The starting design was a 66-residue, three-helix minibinder modelled against a Streptococcus toxin of the PemK/MazF family of type II toxin-antitoxin systems. Its first helix lay across strands and loops of the target, its third met the target's C-terminal helix, and its second made a smaller contact at the edge. All structures and effects of sequence changes described here were computed, not measured.

Target sequence: MKISFEKGKLGKLSQGDLVWLDPNPVQGHEQGNYRPYVVISREETNRSNVVTLLPLTKTERKLPFRYPVEFSKYRGWVVIDQPRAFDLRDRFYQFDDEEFLSKAELGDILGRFKAIFF

Starting binder sequence: ERFFRSASRRFFIRFFAQLVRLYERSGRASPRIREAIRELRRKLRRIRNGRGSLRELFEAYFELIQ

Predicted complex (target, then binder):
Amino acid sequence: MKISFEKGKLGKLSQGDLVWLDPNPVQGHEQGNYRPYVVISREETNRSNVVTLLPLTKTERKLPFRYPVEFSKYRGWVVIDQPRAFDLRDRFYQFDDEEFLSKAELGDILGRFKAIFF
Amino acid sequence: ERFFRSASRRFFIRFFAQLVRLYERSGRASPRIREAIRELRRKLRRIRNGRGSLRELFEAYFELIQ
């Protein structure tokens, strides 16, 4: 497992990657309340350091737009209808380049994301 | 469904406003992304004036992240 704590660095993040970051970081602190997300923006947009993420939760809810996922070190649900946008220069984050959604999972999630307003 | 859509509307307006703000401050967006963000900003402004649809804004954004 490779874990990177980065601030201000251009992300190596691709669609479907599992990333951990603190949505409300304290300036200058590496430590924080890291929470899991999946990346849904593609690499071209990620090179701007601005990423779009969908939160993950361990709380089971019978709600629309919840998609079950199982990574090697995390099991839960993607919250498809609550996207977040962050500038990765504003915070530390960690990721393992071996923890990512399958193409099928990514396609399903993106399709449901598109369907929010259709 | 109406109540859920109203809460989602405010959430997504805030999400897109934040998204536009982040990209405008980035300084690293490609010309294609900058143009797409200008278009999102125009659509967001129309929605705030009661003249646009959140669906159109979402469609434009989905093309950006693909």
């Amino acid at each position: 497992m490779k874990i990177s704590f980065e601030k201000g660095k251009l992300g190596k993040l691709s669609q479907g990657d599992l990333v951990w970051l603190d949505p409300n970081p304290v300036q200058g602190h590496e430590q924080g309340n890291y929470r899991p997300y999946v990346v849904i923006s593609r690499e071209e947009t990620n090179r701007s350091n601005v990423v779009t993420l969908l939160p993950l939760t361990k709380t089971e809810r019978k709600l629309p737009f919840r998609y079950p996922v199982e990574f090697s070190k995390y099991r839960g649900w993607v919250v498809i209808d609550q996207p977040r946008a962050f500038d990765l220069r504003d915070r530390f984050y960690q990721f393992d380049d071996e923890e990512f959604l399958s193409k099928a999972e990514l396609g399903d999630i993106l399709g449901r994301f598109k369907a929010i307003f259709f | 469904e109406r109540f859920f859509r109203s809460a989602s509307r405010r959430f997504f307006i805030r999400f897109f406003a934040q998204l536009v703000r982040l990209y405008e401050r980035s300084g690293r967006a490609s010309p294609r992304i900058r143009e797409a963000i200008r278009e999102l900003r125009r659509k967001l402004r129309r929605i705030r004036n009661g003249r646009g649809s959140l669906r159109e804004l979402f469609e434009a954004y989905f093309e950006l992240i693909q």

In helix 1, binder Phe11, Phe12 and Phe15 surrounded target Pro83, while Leu19, Leu22 and Tyr23 covered the surface around target Val50 and Ala85. In helix 3, binder Leu54, Arg55, Phe58, Glu59, Tyr61 and Phe62 lay against a hydrophobic patch formed by target Phe113, Phe117 and Phe118. Binder Arg32, in helix 2, formed a salt bridge with target Glu44. Each variant was made from the running best, initially this design, and compared with it.

Following F15W, L54I, F58K and Q66D, the complex was predicted to be far less stable. No reliable pose emerged, so the new contacts were unknown. Binder Phe15 had rested on target Thr52, Pro83, Arg84 and Ala85, Leu54 and Phe58 had met the aromatic patch, and Gln66 had hydrogen-bonded to target Arg42 through its backbone. A charged lysine in the patch or a bulkier ring at position 15 could have been costly, but no replacement could be blamed individually.

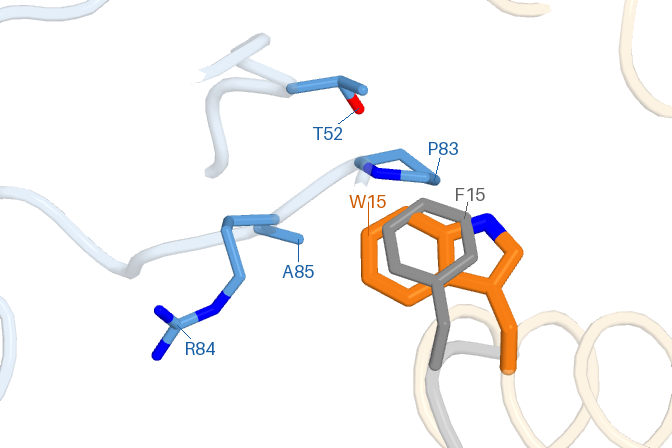
F15W is shown near target Thr52, Pro83, Arg84 and Ala85, with the old side chain gray, the new one orange and target residues blue. Here and below, any dashes link polar atoms that lie close in one sampled model; the discussion ignores those that don't recur across predictions.

All told, the R25G variant was predicted to bind about as well as the running best. Binder Arg25, in helix 1, only grazed target Arg89, as did the glycine, suggesting that this side chain contributed little. The replacement was not kept.

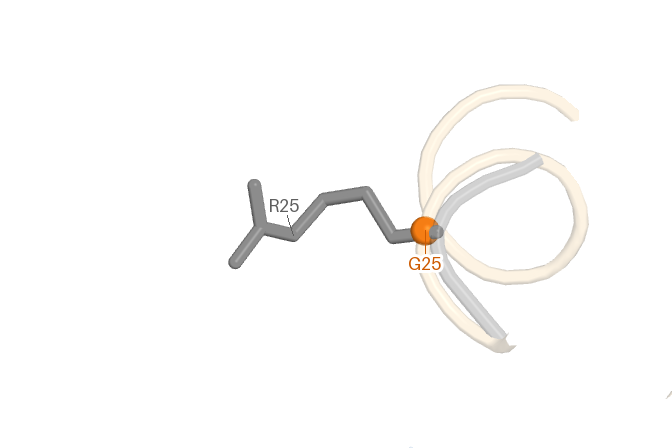
R25G is shown with no target residue close enough to be drawn.

The binder carrying S26W underperformed the running best in predicted binding. Binder Ser26, in helix 1, had hydrogen-bonded to the backbone of target Ser48 and, through its own backbone, to target Arg89. Tryptophan leaned on Arg89 but made neither bond, and binder Ile33 lost contact with target Glu44 and Thr45. The site appeared to suit a small hydroxyl better than a large ring.

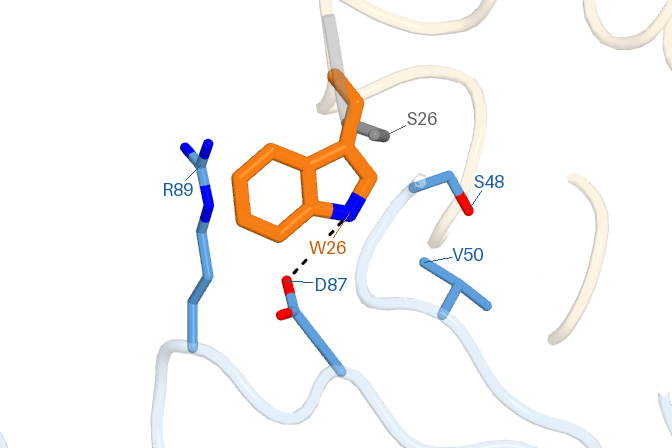
S26W is shown near target Ser48, Val50, Asp87 and Arg89.

F58M probably gave tighter binding, according to the prediction, and became the running best. Methionine at this helix 3 position contacted target Phe113, Lys114 and Phe117, just as phenylalanine had. Nearby, binder Phe62 gained target Leu110, while binder Ile65 lost Phe113. A flexible hydrophobic chain may have fitted between the target's rings more easily than another rigid ring.

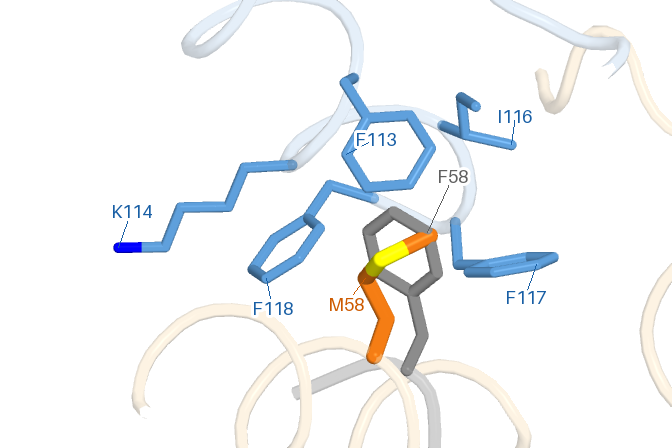
F58M is shown near target Phe113, Lys114, Phe117 and Phe118.

F11R did not appreciably move predicted binding and was not kept. Binder Phe11 had lain against target Gln82 and Pro83. Arginine retained Gln82 and gave up Pro83, but formed a salt bridge with target Asp81 and a hydrogen bond to its backbone. Binder Phe12 and Leu19 also reached target Phe113 and Thr52, respectively. These gains seemingly offset the lost ring contact without exceeding it.

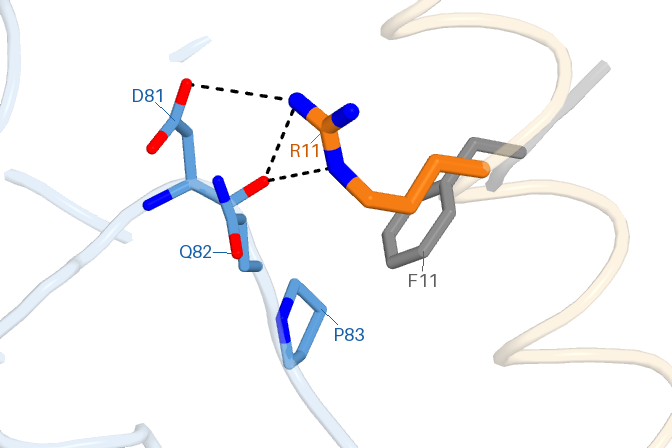
F11R is shown near target Asp81, Gln82 and Pro83.

When introduced together, F11Y, F15A, Y61F and F62E greatly impaired predicted binding. Binder Ala15 kept only target Pro83, leaving Thr52, Arg84 and Ala85, and Tyr11 lost Pro83. Binder Glu62 stayed beside target Lys114 but lost Leu110 and Phe113, while Phe61 gave up a hydrogen bond to target Thr52 and gained contact with Ile40. The loss of hydrophobic bulk at positions 15 and 62 was a plausible cause, although neither was tested alone.

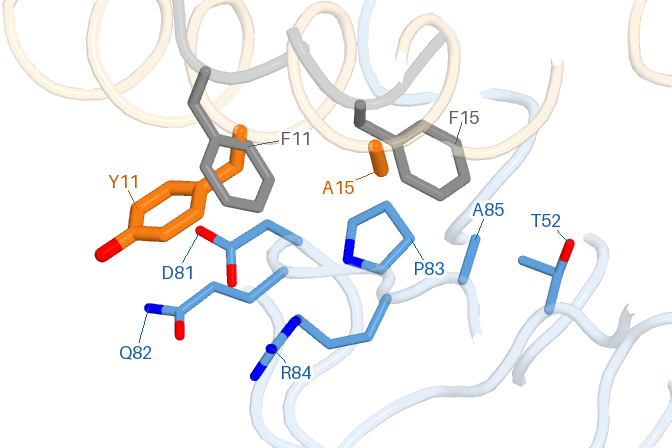
F15A and F11Y are shown near target Thr52, Gln82, Pro83 and Ala85.

Following E59Y, the modelled complex was less stable. Tyrosine rested against target Phe118, as binder Glu59 had, and binder Leu64 lost contact with target Thr45. Offering a ring to the target's terminal phenylalanine thus brought no new partner, though the contacts did not clearly explain the decline.

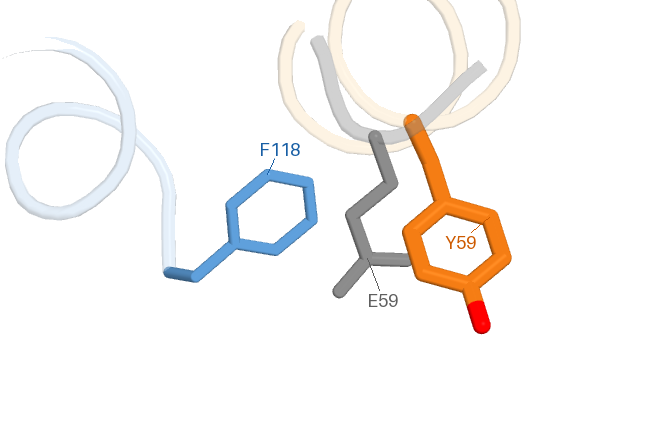
E59Y is shown beside target Phe118.

The E59W variant was, overall, also predicted to bind more weakly. Tryptophan likewise touched only target Phe118. Binder Met58 exchanged target Lys114 for Phe118, Phe62 lost target Leu110, and Leu64 traded its packing against target Thr45 for a backbone hydrogen bond. Both aromatic replacements may have disturbed the seating of helix 3, and Glu59 was retained.

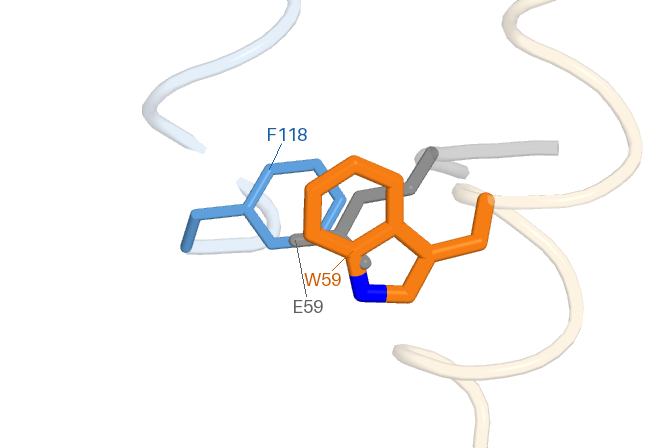
E59W is shown beside target Phe118.

With L22F, S26G, A29L and E59K, the binder fell short of the running best in predicted binding. Binder Phe22 kept the leucine's contacts and added target Asp87 and a backbone hydrogen bond to Arg89. Binder Arg25 gained salt bridges with target Asp87 and Asp90, though it also approached the like-charged Arg89. However, Gly26 lost the bond to target Ser48, Lys59 scarcely reached target Phe118, and Leu29 remained peripheral. The losses apparently outweighed the gains, but their shares could not be separated.

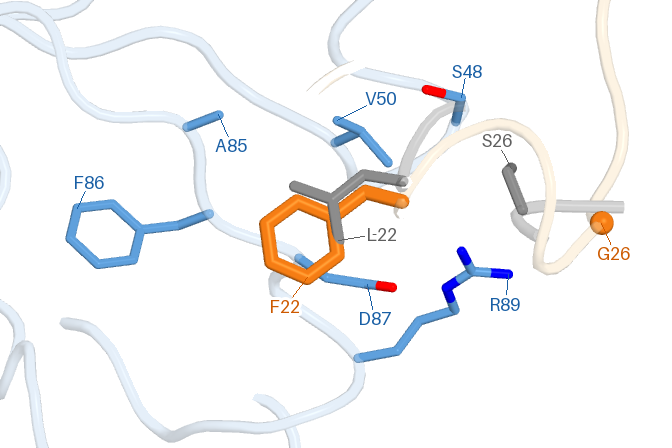
L22F and S26G are shown near target Ser48, Val50, Phe86, Asp87 and Arg89.

I65L was predicted to be tighter than the running best and was carried forward alongside F58M. At the end of helix 3, leucine kept the contact with target Ile40 and the backbone hydrogen bond to Gln15. It gave up Ser41 and a backbone bond to Arg42, but reached Phe113. Elsewhere, binder Tyr23 gained a hydrogen bond to target Thr45, and binder Arg32 moved away from the like-charged Arg42. Leucine branches farther from the backbone than isoleucine, which may have suited both the helix and the space between Ile40 and Phe113.

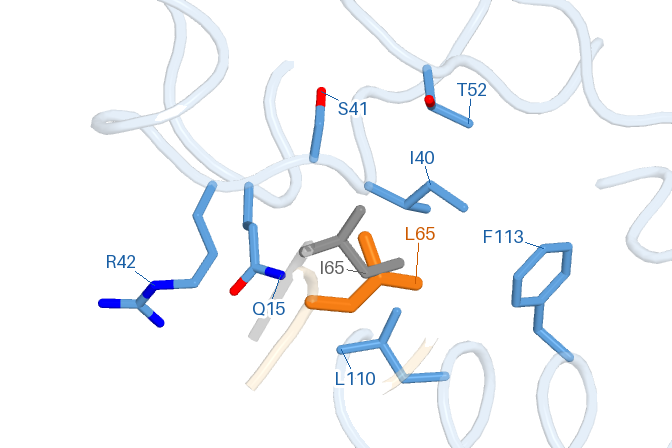
I65L is shown near target Gln15, Ile40, Arg42 and Phe113.

I33N impaired predicted binding. Binder Ile33, in helix 2, had nestled against target Glu44 and Thr45, whereas asparagine hydrogen-bonded to Arg42 and Thr45. Binder Ser30 gained a bond to Glu44, but Tyr23 lost its bond to Thr45 and Arg32 again approached Arg42. New hydrogen bonds must compete with water, which may be why they did not make up for the nonpolar contact.

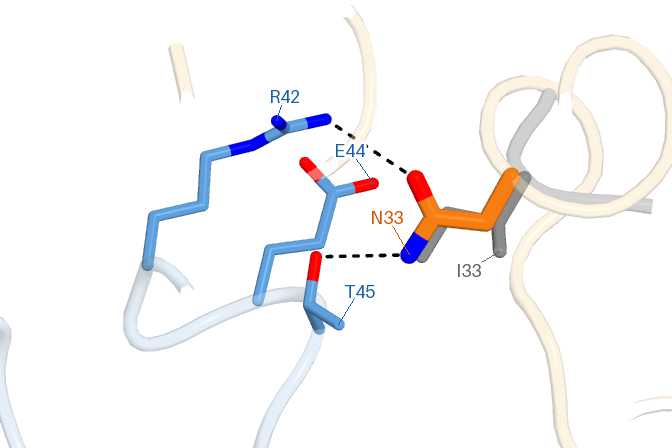
I33N is shown near target Arg42, Glu44 and Thr45.

When introduced into the running best, A29G had essentially no effect on predicted binding and was not kept. Binder Ala29, in the loop after helix 1, had only brushed target Ser48, and glycine made no lasting contact. The methyl group appeared dispensable.

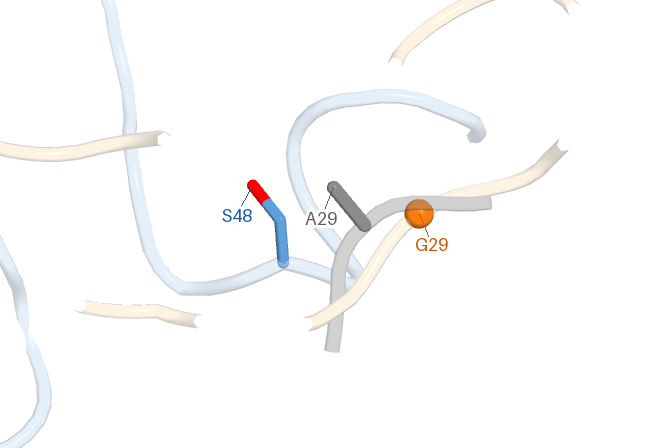
A29G is shown near target Ser48.

Following L64V, the complex was computed to be less stable. Binder Leu64 had only a marginal contact with target Arg42 and Thr45, and valine had no consistent one. Although binder Phe62 and Gln66 gained contacts, Leu65 lost its bond to target Gln15, Tyr23 its bond to Thr45, and Arg28 its contact with Ser48. Valine is less favorable in helices and may have acted indirectly by unsettling the end of helix 3.

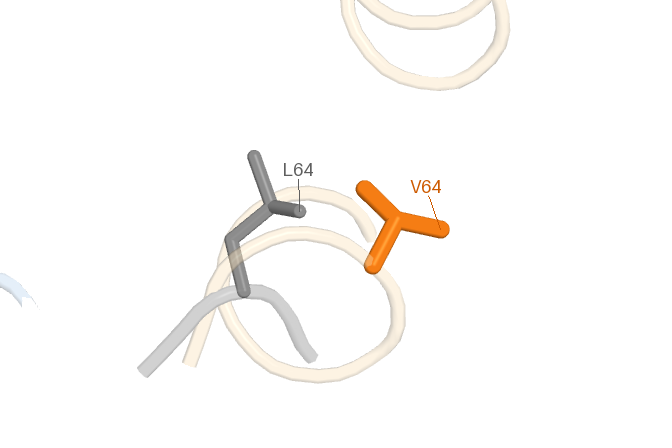
L64V is shown with the old binder laid onto the new pose and no target residue close enough to be drawn.

Taken together, F12Y, S26L, L54F and E59L gave much weaker predicted binding. Binder Tyr12 kept target Pro83, Ile116 and Phe117 and hydrogen-bonded to the backbone of Asp81. Binder Phe54 and Leu59 still met target Phe117 and Phe118, respectively. Binder Leu26 touched target Ser48 and Val50 but lost both of the serine's hydrogen bonds. That loss echoed S26W, although the other replacements could also have contributed.

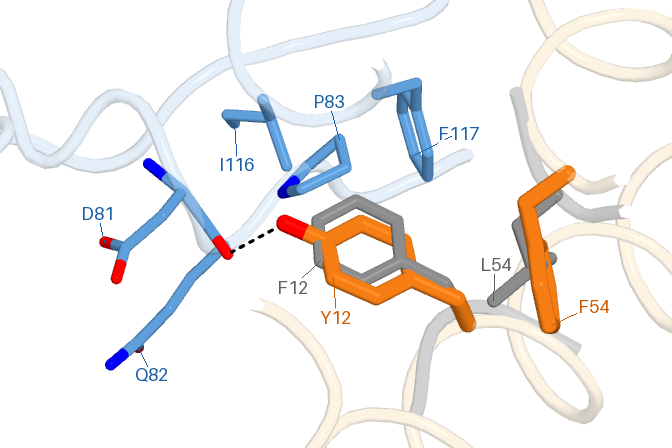
F12Y and L54F are shown near target Asp81, Pro83, Ile116 and Phe117.

The binder carrying F12V underperformed the running best by a wide margin in the prediction. Binder Phe12 had bridged target Asp81 and Pro83, in a loop, and Ile116 and Phe117, in the C-terminal helix. Valine reached only Phe117, and binder Tyr23 lost its bond to target Thr45. The short side chain was probably unable to span the gap.

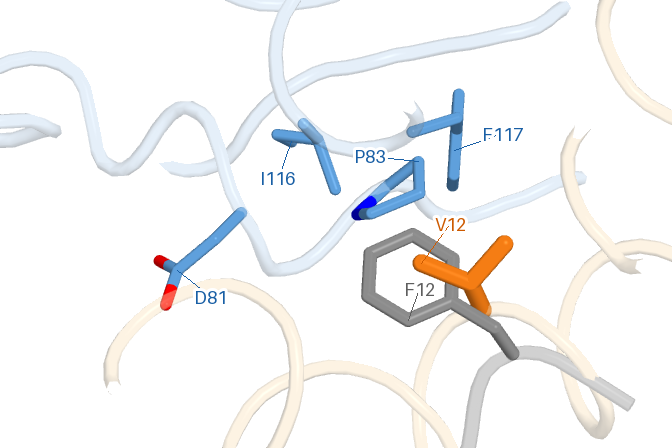
F12V is shown near target Asp81, Pro83, Ile116 and Phe117.

Y23H, L54V, R55N and Y61F together probably tightened binding, as modelled, and all were carried forward. Binder Asn55 kept the arginine's contact with target Phe118, added Phe117 and hydrogen-bonded to its backbone. Binder Val54 still met Phe117, and Phe61 lay against target Thr52 and Phe113 without the tyrosine's hydrogen bond. Binder His23 kept target Val50 but lost Thr45 and Ser48. Elsewhere, binder Phe12 gained Phe113 and Ser30 bonded to target Glu44. The Asn55 bond was a plausible source of the gain, but no replacement was isolated. The bonds from Tyr23 and Tyr61 were evidently not essential.

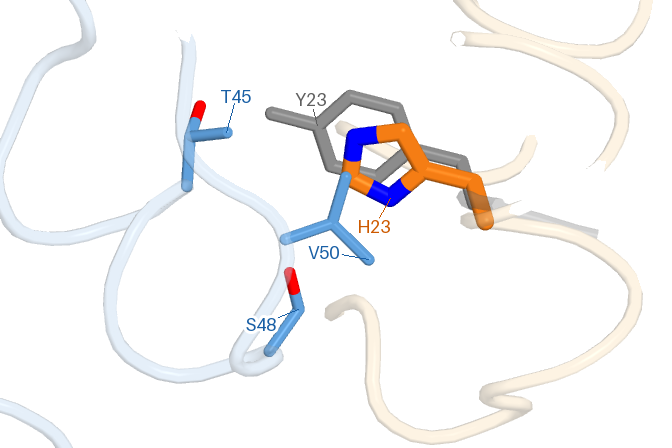
Y23H is shown near target Thr45, Ser48 and Val50.

F12L weakened predicted binding and was not kept. Leucine held target Pro83 and Phe117 but lost Asp81, Phe113 and Ile116. As with valine, hydrophobic character alone seemed insufficient without the reach and flat face of the phenyl ring.

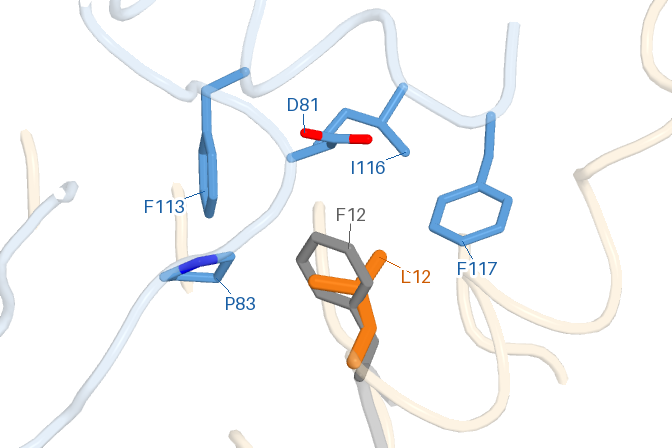
F12L is shown near target Asp81, Pro83, Phe113, Ile116 and Phe117.

The best design overall carried Y23H, L54V, R55N, F58M, Y61F and I65L. It was predicted to bind far better than the starting design, with a confidently modelled interface.

Final binder sequence: ERFFRSASRRFFIRFFAQLVRLHERSGRASPRIREAIRELRRKLRRIRNGRGSVNELMEAFFELLQ

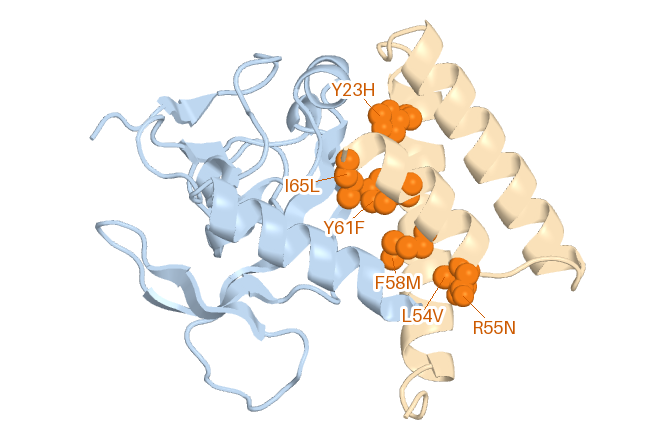
The whole final complex is shown with the target pale blue, the binder pale orange and side chains that differ from the start as orange spheres.

The predictions favored a binder that covered two adjoining surfaces of the target, the region from Thr52 to the strand beside Pro83 and the aromatic patch of Phe113, Phe117 and Phe118. Phenylalanine at binder position 12 linked them, and smaller aliphatic residues there were unfavorable. Phe15 and Phe62 also appeared worth keeping, though they were changed only in combinations. Along helix 3, methionine was preferred at position 58 and leucine at 64 and 65, while Val54, Asn55 and Phe61 were favored as a group with His23. At the rim, the predictions favored serine at 26 to bond with the backbone of target Ser48, isoleucine over asparagine at 33, and glutamate over aromatic residues at 59. Positions 11, 25 and 29 tolerated single replacements without gain. The changes to avoid were those that removed the Ser26 hydroxyl, exchanged nonpolar packing at position 33 for hydrogen bonds or, on less direct evidence, placed charges against the aromatic patch.